Biochemist: The target is a JAB domain-containing protein from Bacteroidota, possibly just one domain of it: MQVSYKPDYNIYERPQISSSEQMYNLIKQQWDLGRINFLEEFKVVLLNRSNRVLGVVNVSMGGVSGTYVDPKVVFAIALKGNASSLILTHNHPSGSLRPSEADIKLTKRLVECGKLLEITIFDHIIISENSYYSFADDGMM

The starting binder is a nanobody, numbered sequentially along the chain: QVQLVESGGGLVQVGGSLRLSCVVSGSDIEGYMIGWYRQAPGKRREMVADIFADGSIDYAGSVKGRFTISRDNAKKTSYLQMNNVKPEDTGVYYCRLVVSGAYWGQGTQVTVSS

A model of the two together, with the target as the first chain:
């Protein structure tokens, strides 16, 4: 299990984030584009009550064939960071923007956990180098 | 279950005004983010205005000064007052409420004619 708690400090000067396009633009800046077609990473964007970014944390664990995301780790980070809401985000090395069944199930599970903890899962963004998919825009969460 | 129903759309002439309403059932709206988005044919859904969880408000640059978002917590209703409308404002307008996830209404069509 690989867990990362290092927030990216260069993102704290951000506007209020509300649209999926704004989310994608922010998230793309946090990705190593040299690896986006090679390594699957899962990250969480922490937001305050005014939807300003508190941090971006890599929570992915796994190898080249899949990524494990532990809900306990996601919410431990959210609580430590005093997040009011989260954006979930990951890439598919293939460049596909289509959510897998595993992606859908994980998203629903994290939403339910967030409901109990009063930490909103604002969206789940699948990214590629040139585009994105938003679960919230597509009614998938 | 949470449901959002938009109303007040229709045909409006350039320079005219229109008021959209979004009635929420199954949830309070106080303390939650609620806002308005729009989608023109062949384009992505874009933000128009949001009230954030702390009560702060933001507008898309293209509508700032012309549109006003508000809400009535007792009626569980958000309003979008659209003034001095332009042809670019044509589209389906959706409200969004963020509680434990995002909830969307089915949309209301606004058509700006010259």
């Amino acid at each position: 299990m690989q867990v990362s708690y290092k927030p990216d400090y260069n993102i704290y000067e951000r506007p209020q984030i509300s649209s999926s396009e704004q989310m994608y633009n922010l998230i793309k800046q946090q990705w190593d584009l040299g690896r986006i077609n090679f390594l699957e990473e899962f990250k969480v964007v922490l937001l305050n009550r005014s939807n300003r970014v508190l941090g971006v944390v890599n929570v992915s664990m796994g190898g080249v064939s899949g990524t494990y995301v532990d809900p306990k780790v996601v919410f431990a980070i959210a609580l430590k960071g005093n997040a009011s809401s989260l954006i979930l985000t990951h890439n598919h090395p293939s460049g596909s923007l289509r959510p897998s069944e595993a992606d859908i199930k994980l998203t629903k599970r994290l939403v339910e956990c967030g409901k109990l903890l009063e930490i909103t899962i604002f969206d789940h963004i699948i990214i590629s180098e040139n585009s994105y998919y938003s679960f919230a825009d597509d009614g998938m969460m | 279950q949470v449901q959002l129903v938009e109303s007040g759309g229709g045909l409006v002439q350039v320079g005219g005004s229109l008021r959209l309403s979004c009635v929420v059932s199954g949830s309070d709206i106080e303390g939650y983010m609620i806002g308005w988005y729009r989608q023109a044919p062949g384009k992505r859904r874009e933000m128009v205005a949001d009230i954030f969880a702390d009560g702060s408000i933001d507008y898309a640059g293209s509508v700032k000064g012309r549109f006003t978002i508000s809400r009535d917590n007792a009626k569980k209703t958000s309003y979008l007052q659209m003034n001095n409308v332009k042809p670019e404002d044509t589209g389906v307008y959706y409200c969004r409420l963020v509680v434990s996830g995002a909830y969307w209404g089915q949309g209301t069509q606004v058509t700006v004619s010259s």

Where does it sit?

Structural biologist: Mostly on target loops, around Ser18, Arg49 and Phe122. Binder CDR2 meets the first two, CDR3 lies along target Thr120 to Phe122, and the framework reaches target Ser18, Ser131, Tyr132 and Ala136. All structures and outcomes here are model predictions, so experiments might show something different.

Biochemist: Binder Gly101, in CDR3, only grazes target Thr120 and Ile121. I'm worried Gly101 to Val might wreck binding. Should I be?

Structural biologist: No, predicted binding improves greatly, and this becomes the working design. Val101 packs against target Val111, and binder Ser100 gains a backbone hydrogen bond with target Ile121. Binder Met33 and Tyr37 also gain contacts, while Ser56 loses its hydrogen bond to target Gln16. Valine probably buries hydrophobic surface and steadies a loop that glycine leaves flexible.

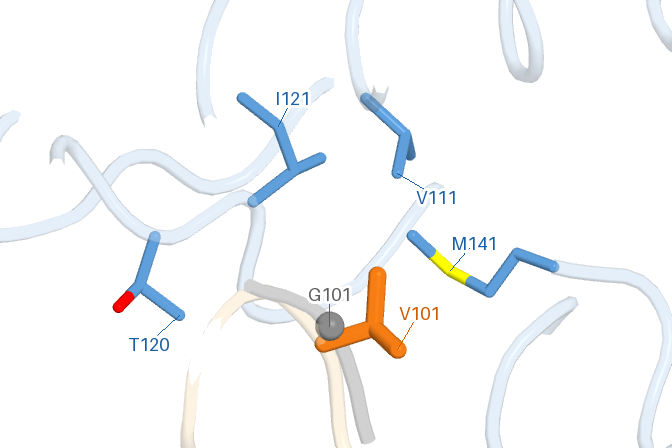
Gly101 to Val near target Val111, Thr120, Ile121 and Met141, with the old residue gray, the new orange and the target blue. Dashes in these pictures mark polar contacts in a single prediction; some don't hold up in repeat predictions, and the text doesn't count them.

Biochemist: Binder Ser56, in CDR2, now just brushes target Gln16 and Ser50. If Ser56 to Ile were the only difference from the working design, would binding remain the same?

Structural biologist: No, it is predicted to fall sharply. Ile56 hardly reaches target Gln16, and binder Asp54 loses its backbone hydrogen bond with target Arg49. A branched, greasy side chain may distort this polar turn.

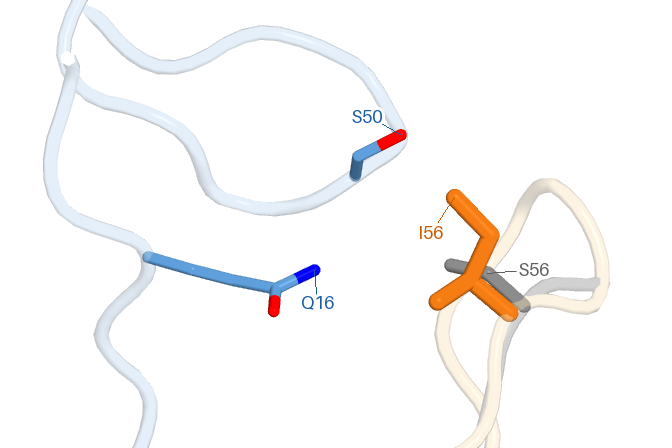
Ser56 to Ile beside target Gln16 and Ser50.

Biochemist: Binder Ser100, in CDR3, rests against target Lys115 and pairs backbones with target Ile121. After Ser100 to Met, does binding go down?

Structural biologist: Yes, the prediction is much worse, with no reliable pose. Methionine may be too long for a spot where the backbones come so close.

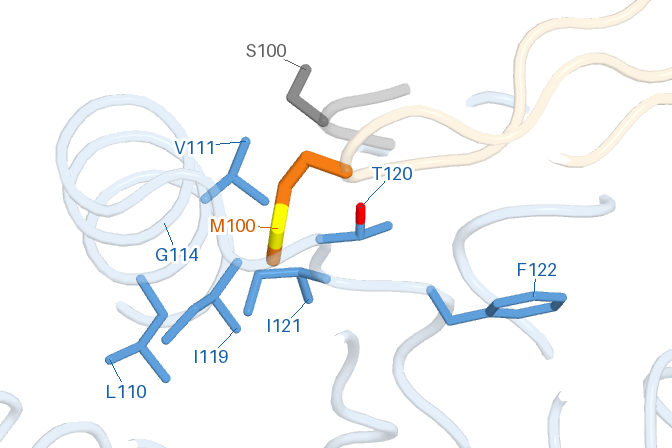
Ser100 to Met, laid onto the working design's pose, near target Val111, Gly114 and Ile121.

Biochemist: Should I worry about Ser100 to Asn, given those same contacts with target Lys115 and Ile121?

Structural biologist: No, it seems to leave predicted binding alone. Asn100 keeps both contacts, probably because it too is compact, polar and uncharged. With no clear gain, the working design keeps serine.

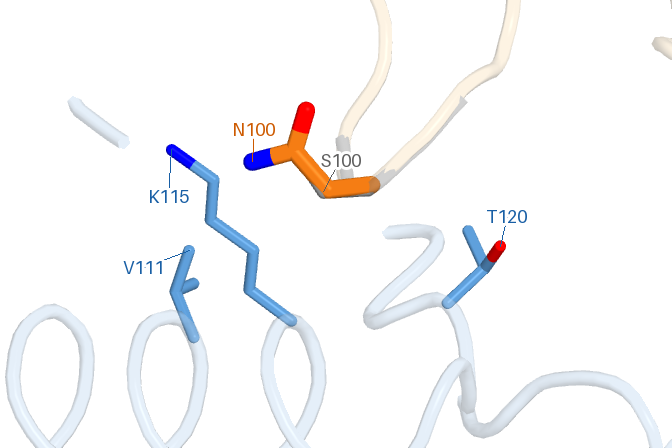
Ser100 to Asn near target Val111, Lys115 and Thr120.

Biochemist: Binder Asp54, in CDR2, lies against target Arg49 and Ser50 and shares a backbone hydrogen bond with that arginine. Would binding hold steady with Asp54 to Thr?

Structural biologist: No, a large drop is predicted, and the binder has no convincing placement. Aspartate may suit both the turn's shape and the nearby positive charge, whereas threonine is neutral and branches close to the backbone.

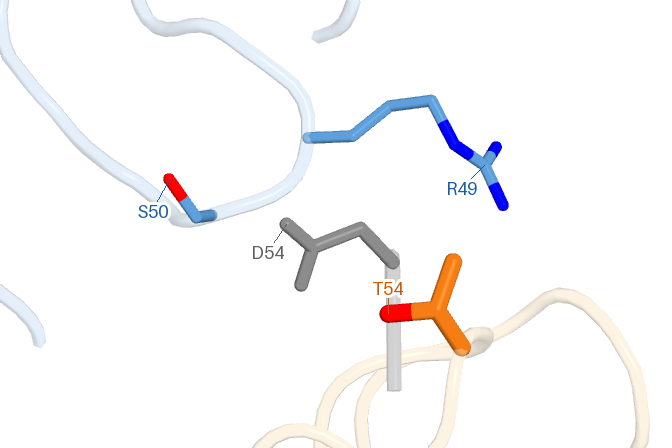
Asp54 to Thr, laid onto the working design's pose, beside target Arg49 and Ser50.

Biochemist: Back to binder Ser100, by target Lys115 and Ile121. Does Ser100 to Gly weaken binding?

Structural biologist: Yes, greatly in the prediction, leaving the pose uncertain. Glycine could still make the backbone bond, but it offers the lysine no side chain and may loosen the loop.

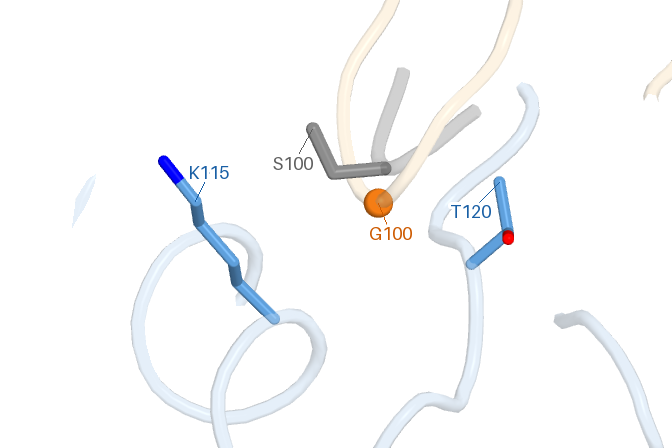
Ser100 to Gly near target Lys115 and Thr120.

Biochemist: Binder Asp58, in CDR2, makes only glancing contact with target Gln16. Is Asp58 to Glu cause for concern?

Structural biologist: No, predicted binding is about the same, and Asp58 stays. Glu58 also just skims target Gln16. The same charge on a longer arm probably matters little at the rim.

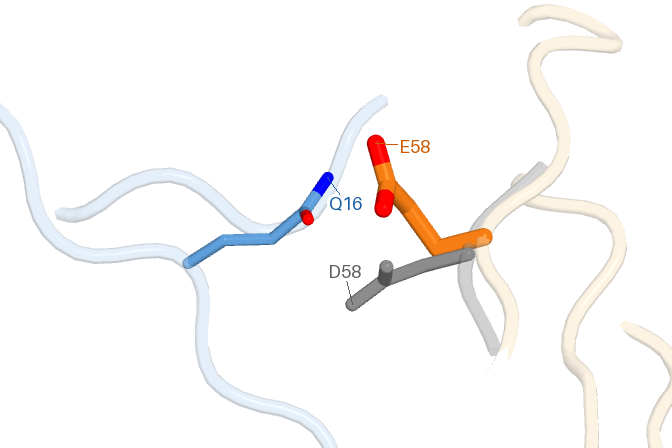
Asp58 to Glu beside target Gln16.

Biochemist: Binder Ala53, in CDR2, packs against target Arg49, and its backbone hydrogen-bonds to that residue's backbone and side chain. With Ala53 to Tyr alone, would binding be unchanged?

Structural biologist: No, it is expected to be far weaker, and no trustworthy pose emerges. Those bonds need a close approach, which a large ring probably obstructs.

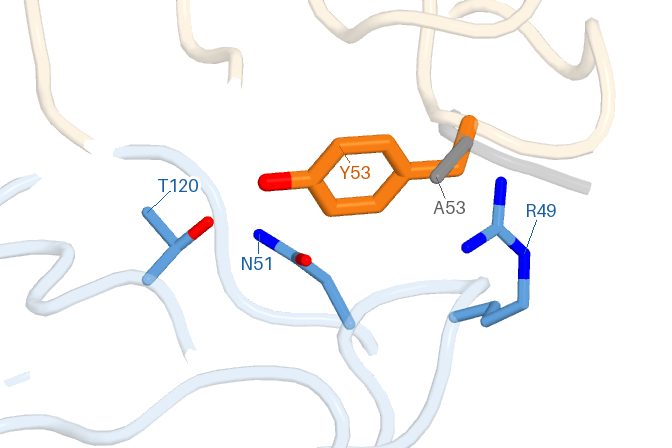
Ala53 to Tyr near target Arg49, Asn51 and Thr120.

Biochemist: Binder Ala102, in CDR3, lightly touches target Phe122 and Ala136. Does binding decline after Ala102 to Thr?

Structural biologist: No, it stays roughly level in the prediction, so the mutation isn't kept. Thr102 hydrogen-bonds to the backbone of target Phe122 and packs against target Ala136. Perhaps taking water away from the hydroxyl costs what these contacts earn.

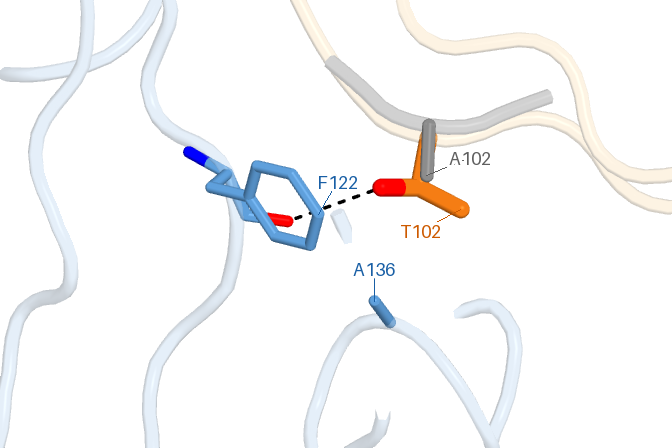
Ala102 to Thr beside target Phe122 and Ala136.

Biochemist: Binder Gly31, in CDR1, scarcely meets target Arg49. Should I fear for binding with Gly31 to Ile?

Structural biologist: Yes, it is predicted to worsen severely, without a dependable pose. So faint a contact doesn't explain that. The loop may need glycine's backbone freedom, or lack room for a side chain.

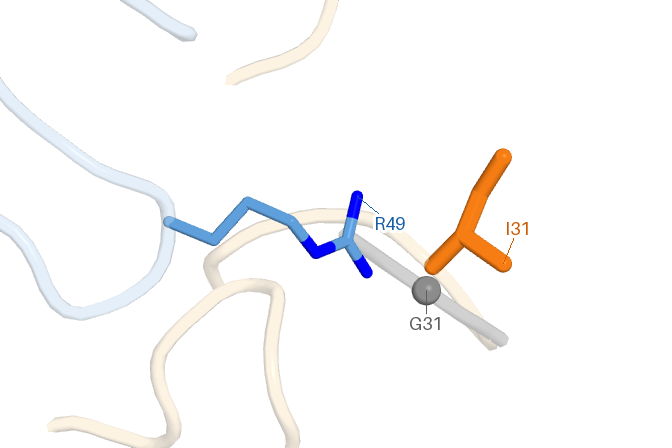
Gly31 to Ile beside target Arg49.

Biochemist: Binder Ala53 again, held against target Arg49. Would Ala53 to Asp leave binding as it is?

Structural biologist: No, predicted binding falls a long way, and the placement is unclear. An acid beside arginine sounds attractive, but as with tyrosine, outgrowing alanine may disrupt the backbone bonds.

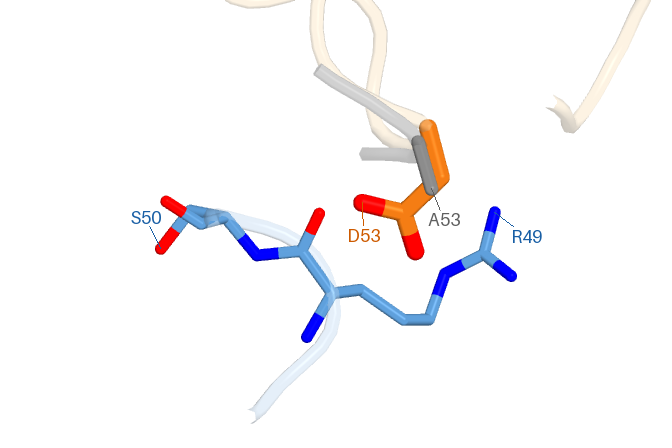
Ala53 to Asp, laid onto the working design's pose, beside target Arg49 and Ser50.

Biochemist: And Gly31 to Tyr, where the binder's glycine just grazes target Arg49? Does binding go down?

Structural biologist: Yes, steeply in the model, which settles on no clear pose. Tyrosine can stack on arginine, yet it fares like isoleucine, suggesting that glycine's smallness or flexibility matters.

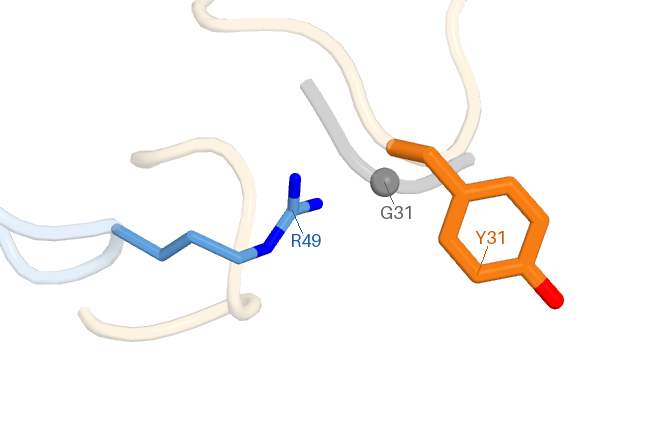
Gly31 to Tyr beside target Arg49.

Biochemist: Ser100 to Thr keeps the binder's hydroxyl near target Lys115 and Ile121. Need I worry?

Structural biologist: Yes, binding is predicted to be much worse, and the pose is unresolved. Since the larger asparagine is tolerated, size alone can't explain it. Branching at the first side-chain carbon may crowd the paired backbones.

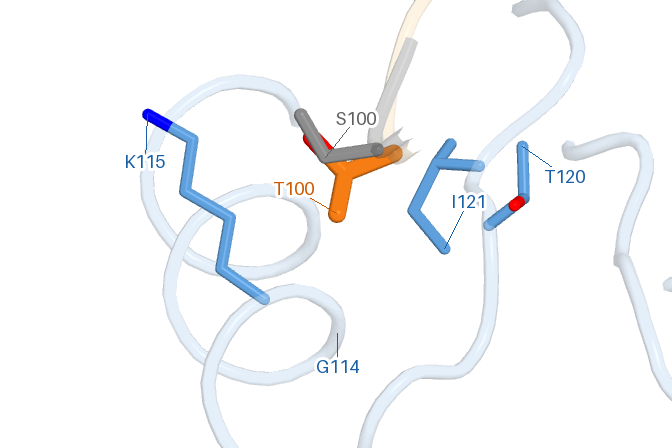
Ser100 to Thr, laid onto the working design's pose, near target Gly114, Lys115, Thr120 and Ile121.

Biochemist: Binder Val101 packs against target Val111. If Val101 to Tyr were the only change, would binding stay the same?

Structural biologist: No, the model predicts a heavy loss and can't place the binder with confidence. With valine beating both glycine and tyrosine, this hydrophobic patch seems to offer only modest room.

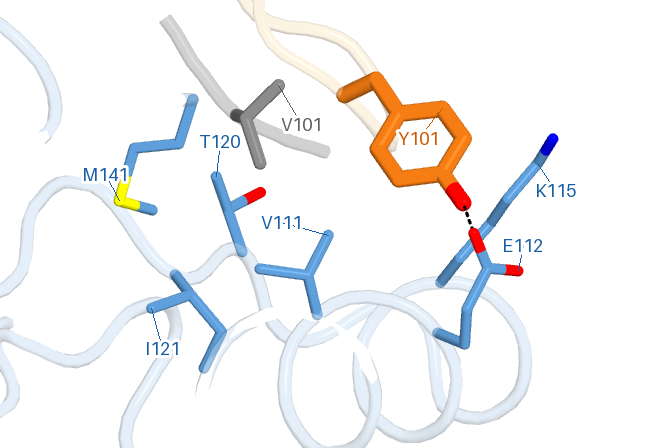
Val101 to Tyr near target Val111, Glu112, Lys115 and Met141.

Biochemist: Ser100 to Glu puts an acid where the binder's serine meets target Lys115 and Ile121. Does binding drop?

Structural biologist: Yes, the predicted drop is large, with no credible pose. A salt bridge to the lysine is conceivable, but glutamate, like methionine, may be too long, and its charge would be costly to bury.

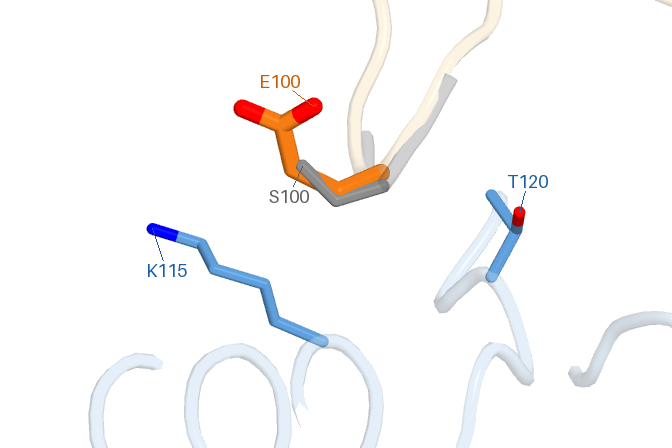
Ser100 to Glu near target Lys115 and Thr120.

Biochemist: Binder Arg96, in CDR3, hydrogen-bonds to the backbone of target Ser18 and packs against target Phe122. Could Arg96 to Asn wreck binding?

Structural biologist: Yes, predicted binding suffers badly, and no firm pose remains. Arginine bridges two target loops, and asparagine is probably too short to do so.

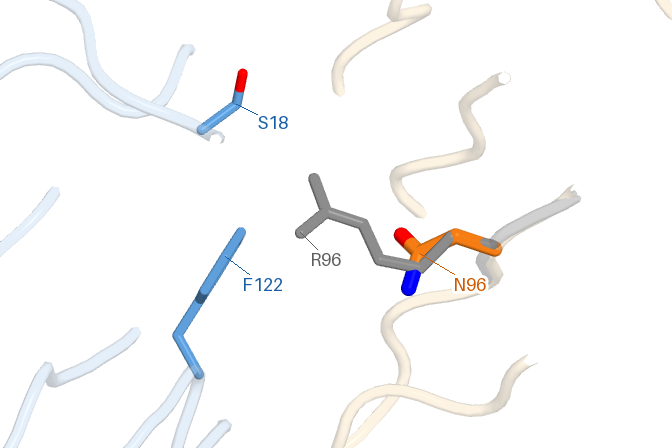
Arg96 to Asn, laid onto the working design's pose, near target Ser18 and Phe122.

Biochemist: Binder Ala102 has only light contact with target Phe122 and Ala136. Would binding remain the same with Ala102 to Pro?

Structural biologist: No, it is predicted to increase, and the working design takes this mutation. Pro102 packs against both residues, and binder Val101 now also reaches target Met141. Unlike threonine, proline has no hydroxyl to bury, and its ring probably stiffens the loop in a suitable shape.

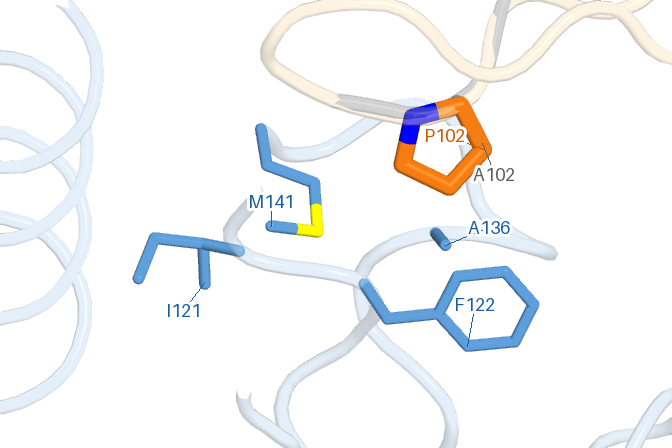
Ala102 to Pro near target Ile121, Phe122, Ala136 and Met141.

Biochemist: Which design comes out best overall?

Structural biologist: The one combining Gly101 to Val and Ala102 to Pro, with a confidently modelled interface and far better predicted binding than the start: QVQLVESGGGLVQVGGSLRLSCVVSGSDIEGYMIGWYRQAPGKRREMVADIFADGSIDYAGSVKGRFTISRDNAKKTSYLQMNNVKPEDTGVYYCRLVVSVPYWGQGTQVTVSS

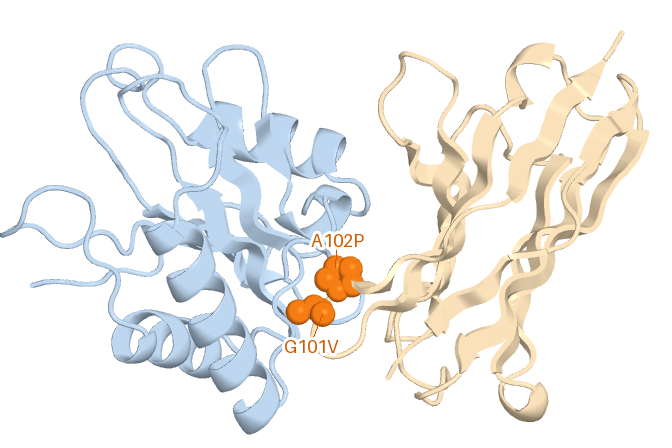
The whole final complex, target pale blue and binder pale orange, with the side chains that differ from the start as orange spheres.

Biochemist: So what does this target want from a binder?

Structural biologist: The predictions favor compact hydrophobic residues in CDR3: Val101 against target Val111 and Met141, and Pro102 against target Phe122 and Ala136. Beside them, they favor serine or asparagine at binder position 100, whose backbone pairs with target Ile121, and the long Arg96 spanning target Ser18 and Phe122. Around target Arg49, they favor the small Gly31 and Ala53, with Asp54 and Ser56 in the CDR2 turn. Binder position 58 accepts either acid.

Binder Tyr37 and Asp50 also hydrogen-bond to target Ser18, Arg44 to target Ser131 and Trp104 to target Ala136, while Met33, Phe52 and Val98 supply packing, though none of these is varied here.

The predictions argue against added bulk at binder positions 31 and 53, tyrosine at 101, a short side chain at 96, beta-branching at 54, 56 or 100, and glycine or long side chains at 100. Where the backbones meet, they appear to favor close fit over a tempting charge pair.